The starting design was an antibody Fv modelled against a CcdB family protein from Alteromonadaceae. Because the binding outcomes here rest on assessments of predicted interfaces, they and the structures are computed, not measured.

Target sequence: MNFTQFSLCEAYEQRLVILTNTLFNDVESILVAPIQIQAERILIKGLQIPLIINDTNCYVDLLDIATISKKNIKPVACSDLSEYRTAIKAGLDLLIDGF

Starting design: VH: QVQLQQSGAELVKPGASVKLSCKASGYISTRRIMYWVKQRPGQGLEWIGEINFNNGNTNFNEKFKSKATLTVDKSSSTAYMQLSSLTSEDSAVYYCTRGPTFDYWGQGTLVTVSA VL: DIQMTQSPASLSVSVGETVTITCRASENIDNGLAWYQQKQGKSPQLLVYAADYLDDGVPSRFSGSGSGTQYSLKINSLQSEDFGSYYCQHLEIGSYTFGGGTKLEIK

Numbering is sequential along each chain, with no antibody scheme applied. HC and LC mark the binder's heavy and light chains; numbered residues without either prefix are the target's.

HC CDR3 lay against target Glu10, Glu13, Gln14 and Arg15, with salt bridges from HC Arg98 to Glu13 and from HC Asp103 to Lys74. HC CDR1 reached Gln14 and Asp64, while HC CDR2 ran along the stretch from Gln36 to Arg41. LC CDR1, LC CDR2 and a neighbouring framework tyrosine met the loop spanning Lys74 to Cys78, and LC CDR3 covered Arg15, Ile53, Asn54, Thr56 and Cys58.

In trial 1, LC p.Asp55Glu/p.Glu92Asp was predicted to make the binder hold the target more tightly. Lengthening LC 55 in CDR2 turned a marginal contact with target Lys74 into a salt bridge. Shortening LC 92 in CDR3 exchanged a salt bridge to Arg15 and contacts with Ile53 and Ser79 for a hydrogen bond to Asn54. Both substitutions kept the charge and altered the reach, and they were carried forward together.

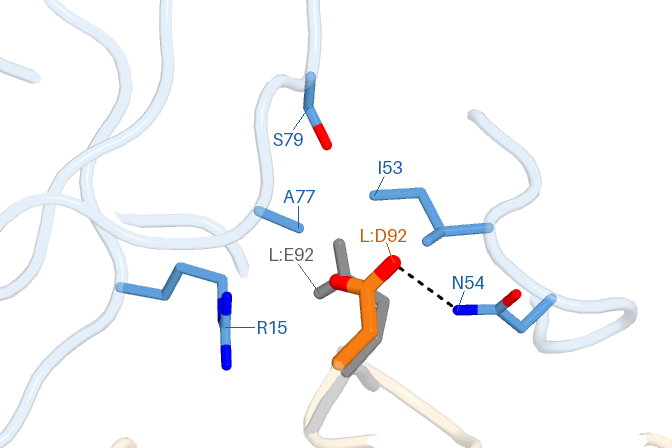
LC p.Glu92Asp near target Arg15, Ile53, Asn54, Ala77 and Ser79, with the old side chain gray, the new one orange and the target's residues blue. In every panel, a dashed line is a polar contact in that particular model; some don't hold up in repeat predictions, and the text doesn't count them.

Trial 2 introduced HC p.Arg32Ser and LC p.Glu55Phe, whose predicted effect on binding was about null. HC Ser32 in CDR1 hydrogen-bonded to target Glu13, which the arginine had only grazed. LC Phe55 found no stable partner, and Lys74 lost its salt bridges to both LC 55 and HC Asp103. Gains and losses may have cancelled, and neither substitution was kept.

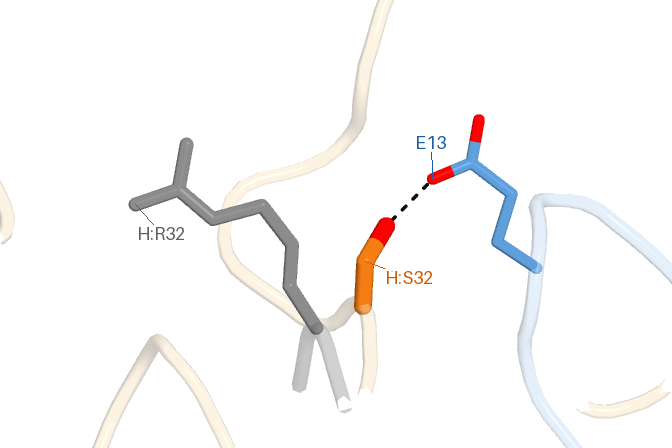
HC p.Arg32Ser beside target Glu13.

Trial 3 evaluated HC p.Gly99Phe with LC p.Ser95Asp, giving a binder predicted to be far looser than the best design so far. In the two CDR3 loops, HC Gly99 had lain at the edge of target Glu13 and LC Ser95 against Asn54. The variant could not be placed reliably, so contacts offered no explanation, although a ring replacing glycine could crowd or reshape a loop. It was discarded.

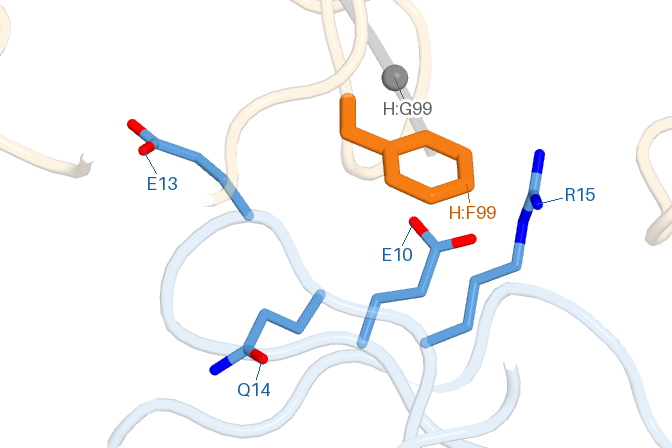
HC p.Gly99Phe with target Glu10, Glu13, Gln14 and Arg15.

In terms of predicted binding, HC p.Arg31Lys/p.Pro100Val/p.Asp103Glu in trial 4 was an improvement. HC Lys31 in CDR1 preserved the salt bridge to target Asp64, and HC Val100 in CDR3 covered the same residues as proline, Glu10 and Glu13 through Arg15. HC Glu103 still paired with Lys74, though it approached the like charge of Glu10. Such similar contacts did not account for the gain. All three substitutions were retained.

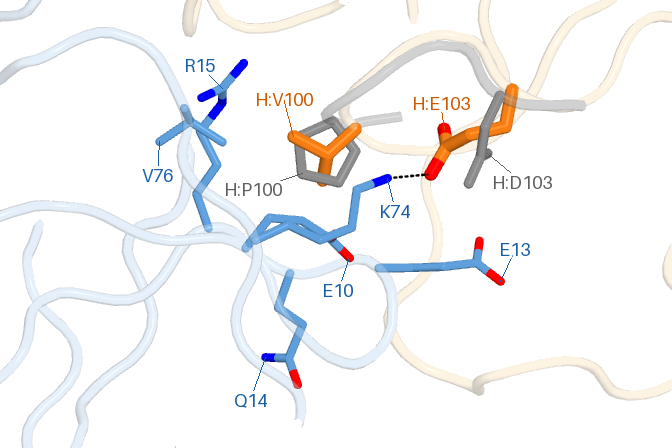
HC p.Pro100Val/p.Asp103Glu among target Glu10, Glu13, Gln14, Arg15, Lys74 and Val76.

When the binder took on HC p.Arg98Trp and LC p.Tyr49Trp/p.Ala50Val in trial 5, the result was a large predicted loss of binding. HC Trp98 rested against target Glu13 but could not replace the arginine's salt bridge. The enlarged LC residues stayed on the Lys74–Val76 loop, with LC Trp49 hydrogen-bonding to the Pro75 backbone. Lost charge pairing was a plausible cause, as was the extra bulk, and the set was dropped.

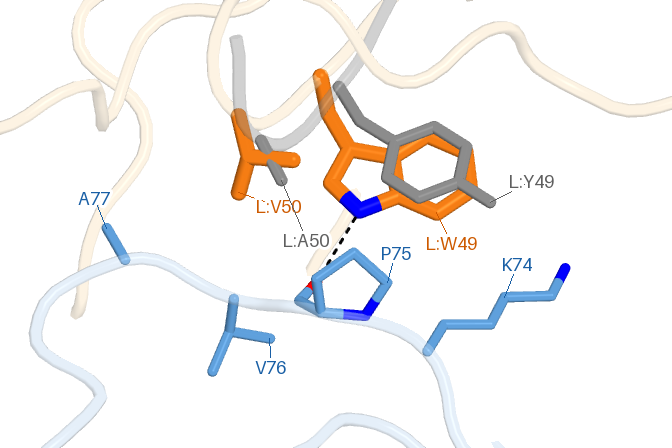
LC p.Tyr49Trp/p.Ala50Val beside target Lys74, Pro75, Val76 and Ala77.

Carrying LC p.Tyr53Ile in trial 6, the binder was predicted to be weaker than the best design so far. This CDR2 position touched target Pro75 with either side chain, but LC Ala50 lost its own contact with that proline. A flat aromatic face probably suited the proline ring better than a branched aliphatic group, and the tyrosine stayed.

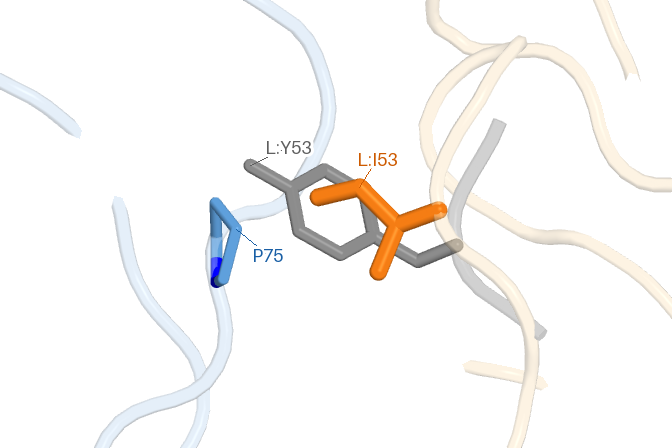
LC p.Tyr53Ile next to target Pro75.

With HC p.Thr101Ser and LC p.Gly94Tyr, the trial 7 binder was expected to hold the target much more loosely. The hydrogen bond from HC 101 in CDR3 moved from target Lys74 to Glu10. LC Tyr94 leaned on Thr56, which glycine had scarcely reached, but its CDR3 neighbours LC Asp92 and LC Ser95 both lost Asn54. The ring may have displaced that loop. The pair was rejected.

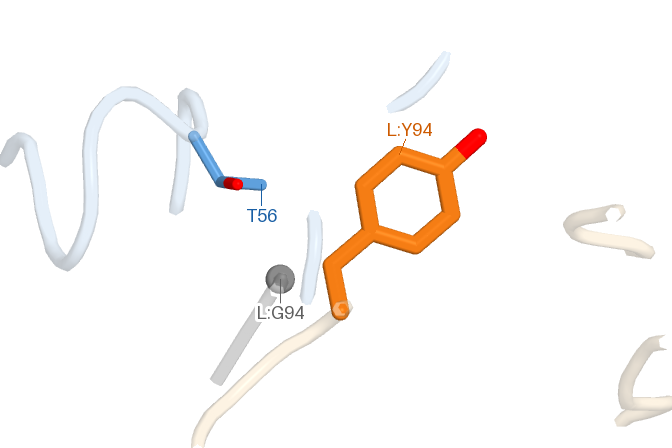
LC p.Gly94Tyr beside target Thr56.

For LC p.Leu91Ser in trial 8, the computed effect on binding was favorable. The CDR3 leucine had only brushed target Arg15 and Ala77, whereas the serine hydrogen-bonded to Arg15 through its backbone. HC Val100 also gained a backbone hydrogen bond to Glu10, although some packing on Ile37 and Glu13 was lost. Since the new bonds used the main chain, a smaller side chain may simply have let the loops settle better. This variant became the best design so far.

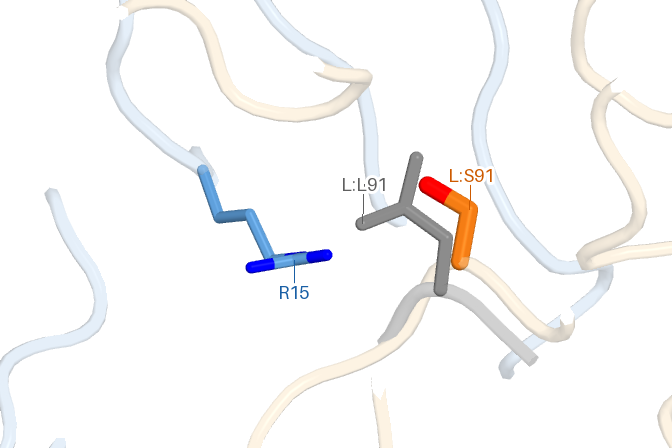
LC p.Leu91Ser beside target Arg15.

Under evaluation in trial 9 were HC p.Asn55Arg/p.Thr101Asp and LC p.Gly94Leu, which yielded a far looser binder in the prediction. Two neutral residues with little target contact became likely sources of repulsion: HC Arg55 in CDR2 sat near target Arg41, and HC Asp101 near Glu10. LC Leu94 added packing on Ile37 and Thr56, but LC CDR1 lost its hold on Cys78. None of the substitutions was kept.

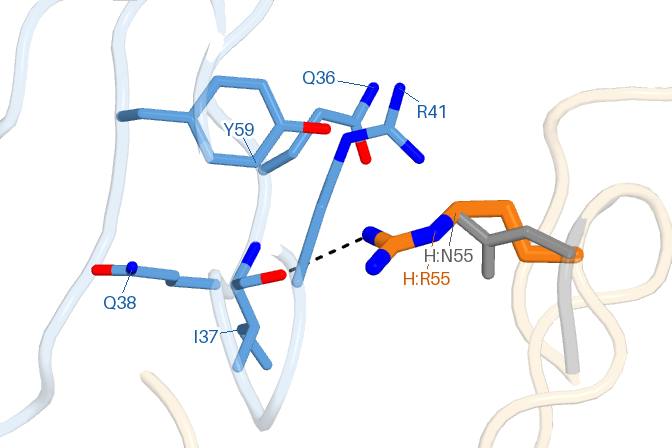
HC p.Asn55Arg with target Gln36, Ile37, Gln38, Arg41 and Tyr59.

In trial 10, HC p.Val100Ser/p.Thr101Tyr was a large step backward in predicted binding. HC Ser100 gave up the valine's packing on target Glu10, Gln14 and Arg15, along with its backbone hydrogen bond. HC Tyr101 reached further than threonine, lying on Lys74 and Val76 and bonding to the Pro75 backbone, while LC Ala50 lost Val76. The ring's new contacts did not rescue the pair, which was discarded.

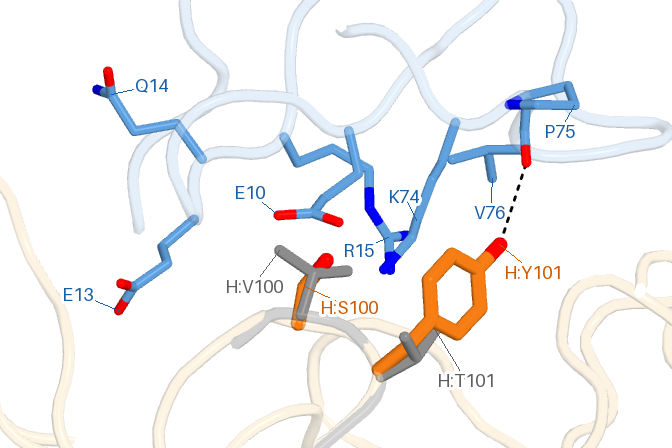
HC p.Val100Ser/p.Thr101Tyr among target Glu10, Glu13, Gln14, Arg15, Lys74, Pro75 and Val76.

Adopting HC p.Gly99Phe and LC p.Ile93Gln in trial 11 led to a severe predicted loss of binding. LC Ile93 in CDR3 had nestled among target Arg15, Ile53, Thr56 and Cys58, a partly nonpolar patch that glutamine might suit poorly. However, HC Phe99 was shared with trial 3, and again no dependable binding arrangement emerged, so the loss could not be assigned to LC 93. Both substitutions were dropped.

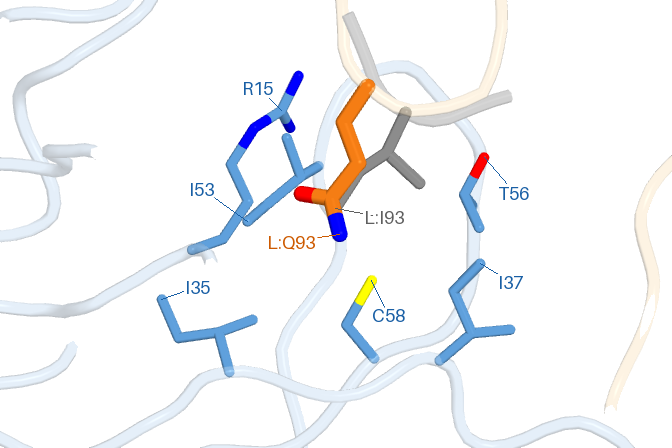
LC p.Ile93Gln with target Arg15, Ile35, Ile37, Ile53, Thr56 and Cys58.

Bearing HC p.Glu103Arg and LC p.Tyr49Phe/p.Ile93Ala, the trial 12 binder was expected to be much weaker. Its position on the target was uncertain, leaving only the former contacts as a guide. The substitutions reversed a charge that had paired with target Lys74, removed a hydroxyl beside Lys74 and Pro75, and cut away most of the side chain that had covered Ile53. Any could have contributed, and none was retained.

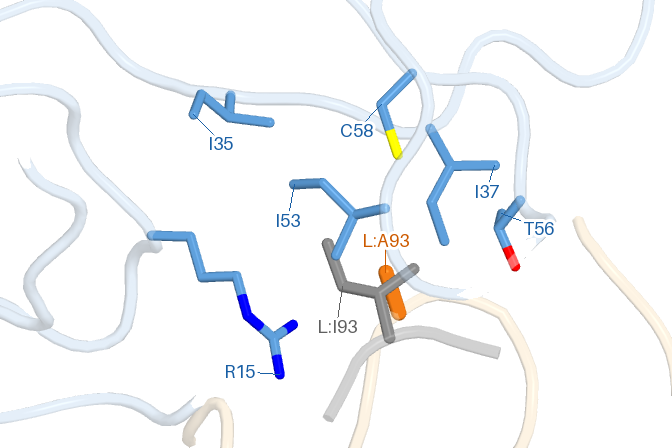
LC p.Ile93Ala with target Arg15, Ile35, Ile37, Ile53, Thr56 and Cys58.

Trial 13 combined HC p.Arg32Phe with LC p.Ser91Val, and the binder was predicted to grip the target more tightly. HC Phe32 packed against target Glu13, where arginine had made little contact. LC Val91, still smaller than the original leucine, lost the backbone bond to Arg15 and just reached Val76. Arg15 switched its salt bridge from LC Asp92 to HC Glu50, and HC CDR2 regained contacts with Gln36 and Ile37. The ring's packing or this rearrangement may have helped, and both substitutions were carried forward.

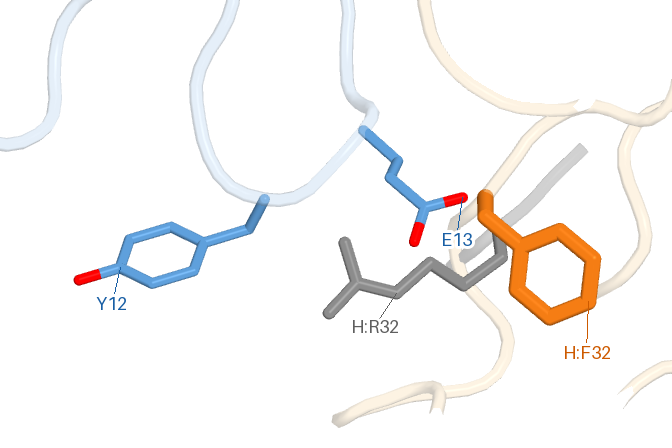
HC p.Arg32Phe beside target Tyr12 and Glu13.

The predicted effect of HC p.Asn59Asp in trial 14 was essentially neutral. Both residues at this CDR2 position rested on target Ile37, suggesting a contact that depended more on their shared shape than on charge. The asparagine was left in place.

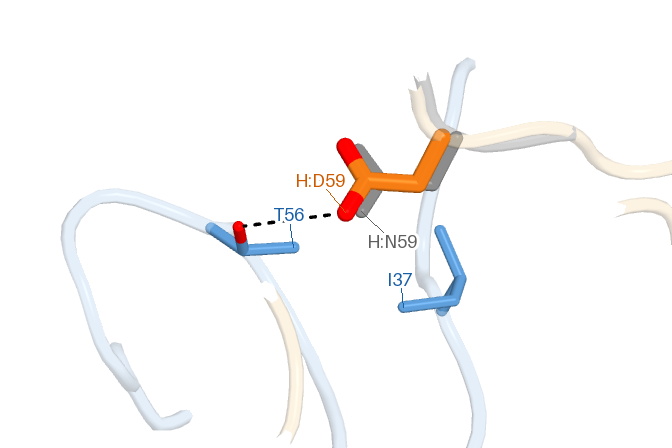
HC p.Asn59Asp near target Ile37 and Thr56.

Trial 15 examined HC p.Val100Ser alone, producing a binder modelled as looser than the best design so far. Serine kept the backbone bond to target Glu10 and added a side-chain hydrogen bond, but gave up packing on Glu10, Gln14, Arg15 and Val76. The HC Lys31 salt bridge to Asp64 also disappeared. Nonpolar filling, which both proline and valine had supplied, apparently mattered more than an extra polar bond. Valine was retained.

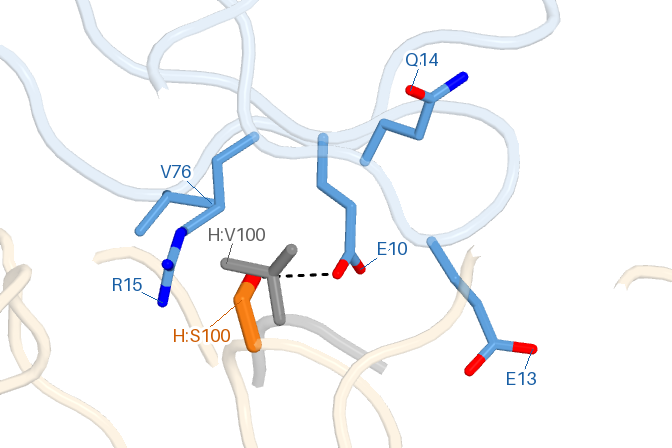
HC p.Val100Ser among target Glu10, Glu13, Gln14, Arg15 and Val76.

For predicted binding, HC p.Phe32Arg/p.Gly99Tyr/p.Thr101Phe in trial 16 was a major setback. The restored HC Arg32 and the new HC Tyr99 both lay against target Glu13, while HC Phe101 spread over Lys74, Pro75 and Val76. Meanwhile, HC Arg98 lost its packing on Glu13 and HC Glu50 its salt bridge to Arg15. Two added rings in CDR3 may have disturbed the existing fit, and the set was rejected.

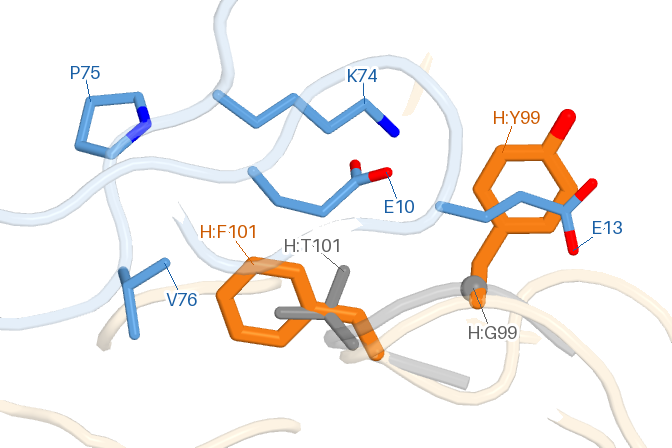
HC p.Gly99Tyr/p.Thr101Phe with target Glu10, Glu13, Lys74, Pro75 and Val76.

Taking on HC p.Thr30Asn/p.Asn52Glu in trial 17 brought no appreciable change in predicted binding. HC 30 in CDR1 had no lasting target contact in either form. HC Glu52 in CDR2 traded a hydrogen bond to target Gln36 for a salt bridge to Arg15, packing on Gln36 and Ile37, and a bond to the Ile37 backbone. These richer contacts conferred no advantage, perhaps because Arg15 already had an acidic partner. The pair was not adopted.

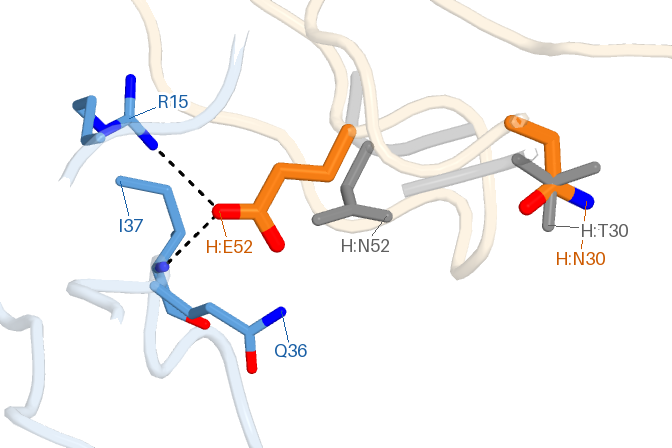
HC p.Thr30Asn/p.Asn52Glu with target Arg15, Gln36 and Ile37.

With HC p.Ile33Met/p.Arg98His in trial 18, the binder was predicted to be far weaker. HC Met33 in CDR1 abandoned the isoleucine's packing on target Arg15, which also lost its salt bridge to HC Glu50. HC His98, shorter than arginine and mostly uncharged, touched Glu13 without forming a salt bridge, much like tryptophan in trial 5. Weakened pairing at both target residues probably contributed, and the variant was discarded.

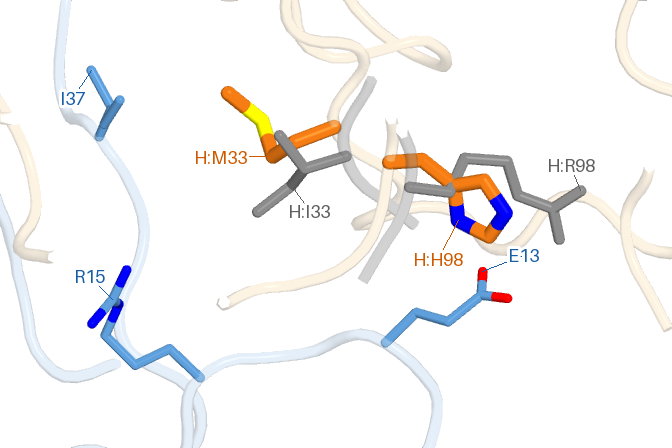
HC p.Ile33Met/p.Arg98His near target Glu13, Arg15 and Ile37.

The best design overall came from trial 13. Relative to the start, it carried HC p.Arg31Lys/p.Arg32Phe/p.Pro100Val/p.Asp103Glu and LC p.Asp55Glu/p.Leu91Val/p.Glu92Asp. Its interface was modelled with confidence, and its predicted binding was far better than the starting design's.

Final design: VH: QVQLQQSGAELVKPGASVKLSCKASGYISTKFIMYWVKQRPGQGLEWIGEINFNNGNTNFNEKFKSKATLTVDKSSSTAYMQLSSLTSEDSAVYYCTRGVTFEYWGQGTLVTVSA VL: DIQMTQSPASLSVSVGETVTITCRASENIDNGLAWYQQKQGKSPQLLVYAADYLEDGVPSRFSGSGSGTQYSLKINSLQSEDFGSYYCQHVDIGSYTFGGGTKLEIK

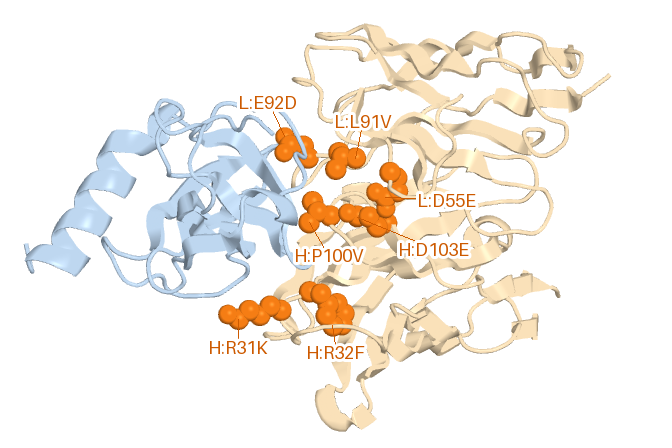
The whole final complex, with the target pale blue, the binder pale orange and side chains that differ from the start as orange spheres.

The predictions favored a binder that enclosed the target's Glu10–Arg15 segment with both packing and complementary charge. The best arrangement had nonpolar valine at HC 100, arginine at HC 98 and phenylalanine at HC 32 against Glu13, and HC Ile33 and HC Glu50 against Arg15. On the Lys74–Cys78 loop, it placed an aromatic LC 53 on Pro75 and acidic LC 55 and HC 103 near Lys74, although trial 2 suggested that those salt bridges could be traded. LC Ile93 covered the patch around Ile35 and Ile53, HC Lys31 paired with Asp64, and LC 91 did better with residues smaller than leucine.

The clearest substitutions to avoid, each tested alone, were serine at HC 100 and isoleucine at LC 53. Large predicted losses also accompanied bulk at HC Gly99 or LC Gly94, replacement of HC Arg98, HC Thr101 or LC Ile93, and new like charges beside target Arg41 and Glu10, though always in combination with other changes. Overall, the predictions favored modest adjustments of reach and packing that left the glycines of both CDR3 loops intact.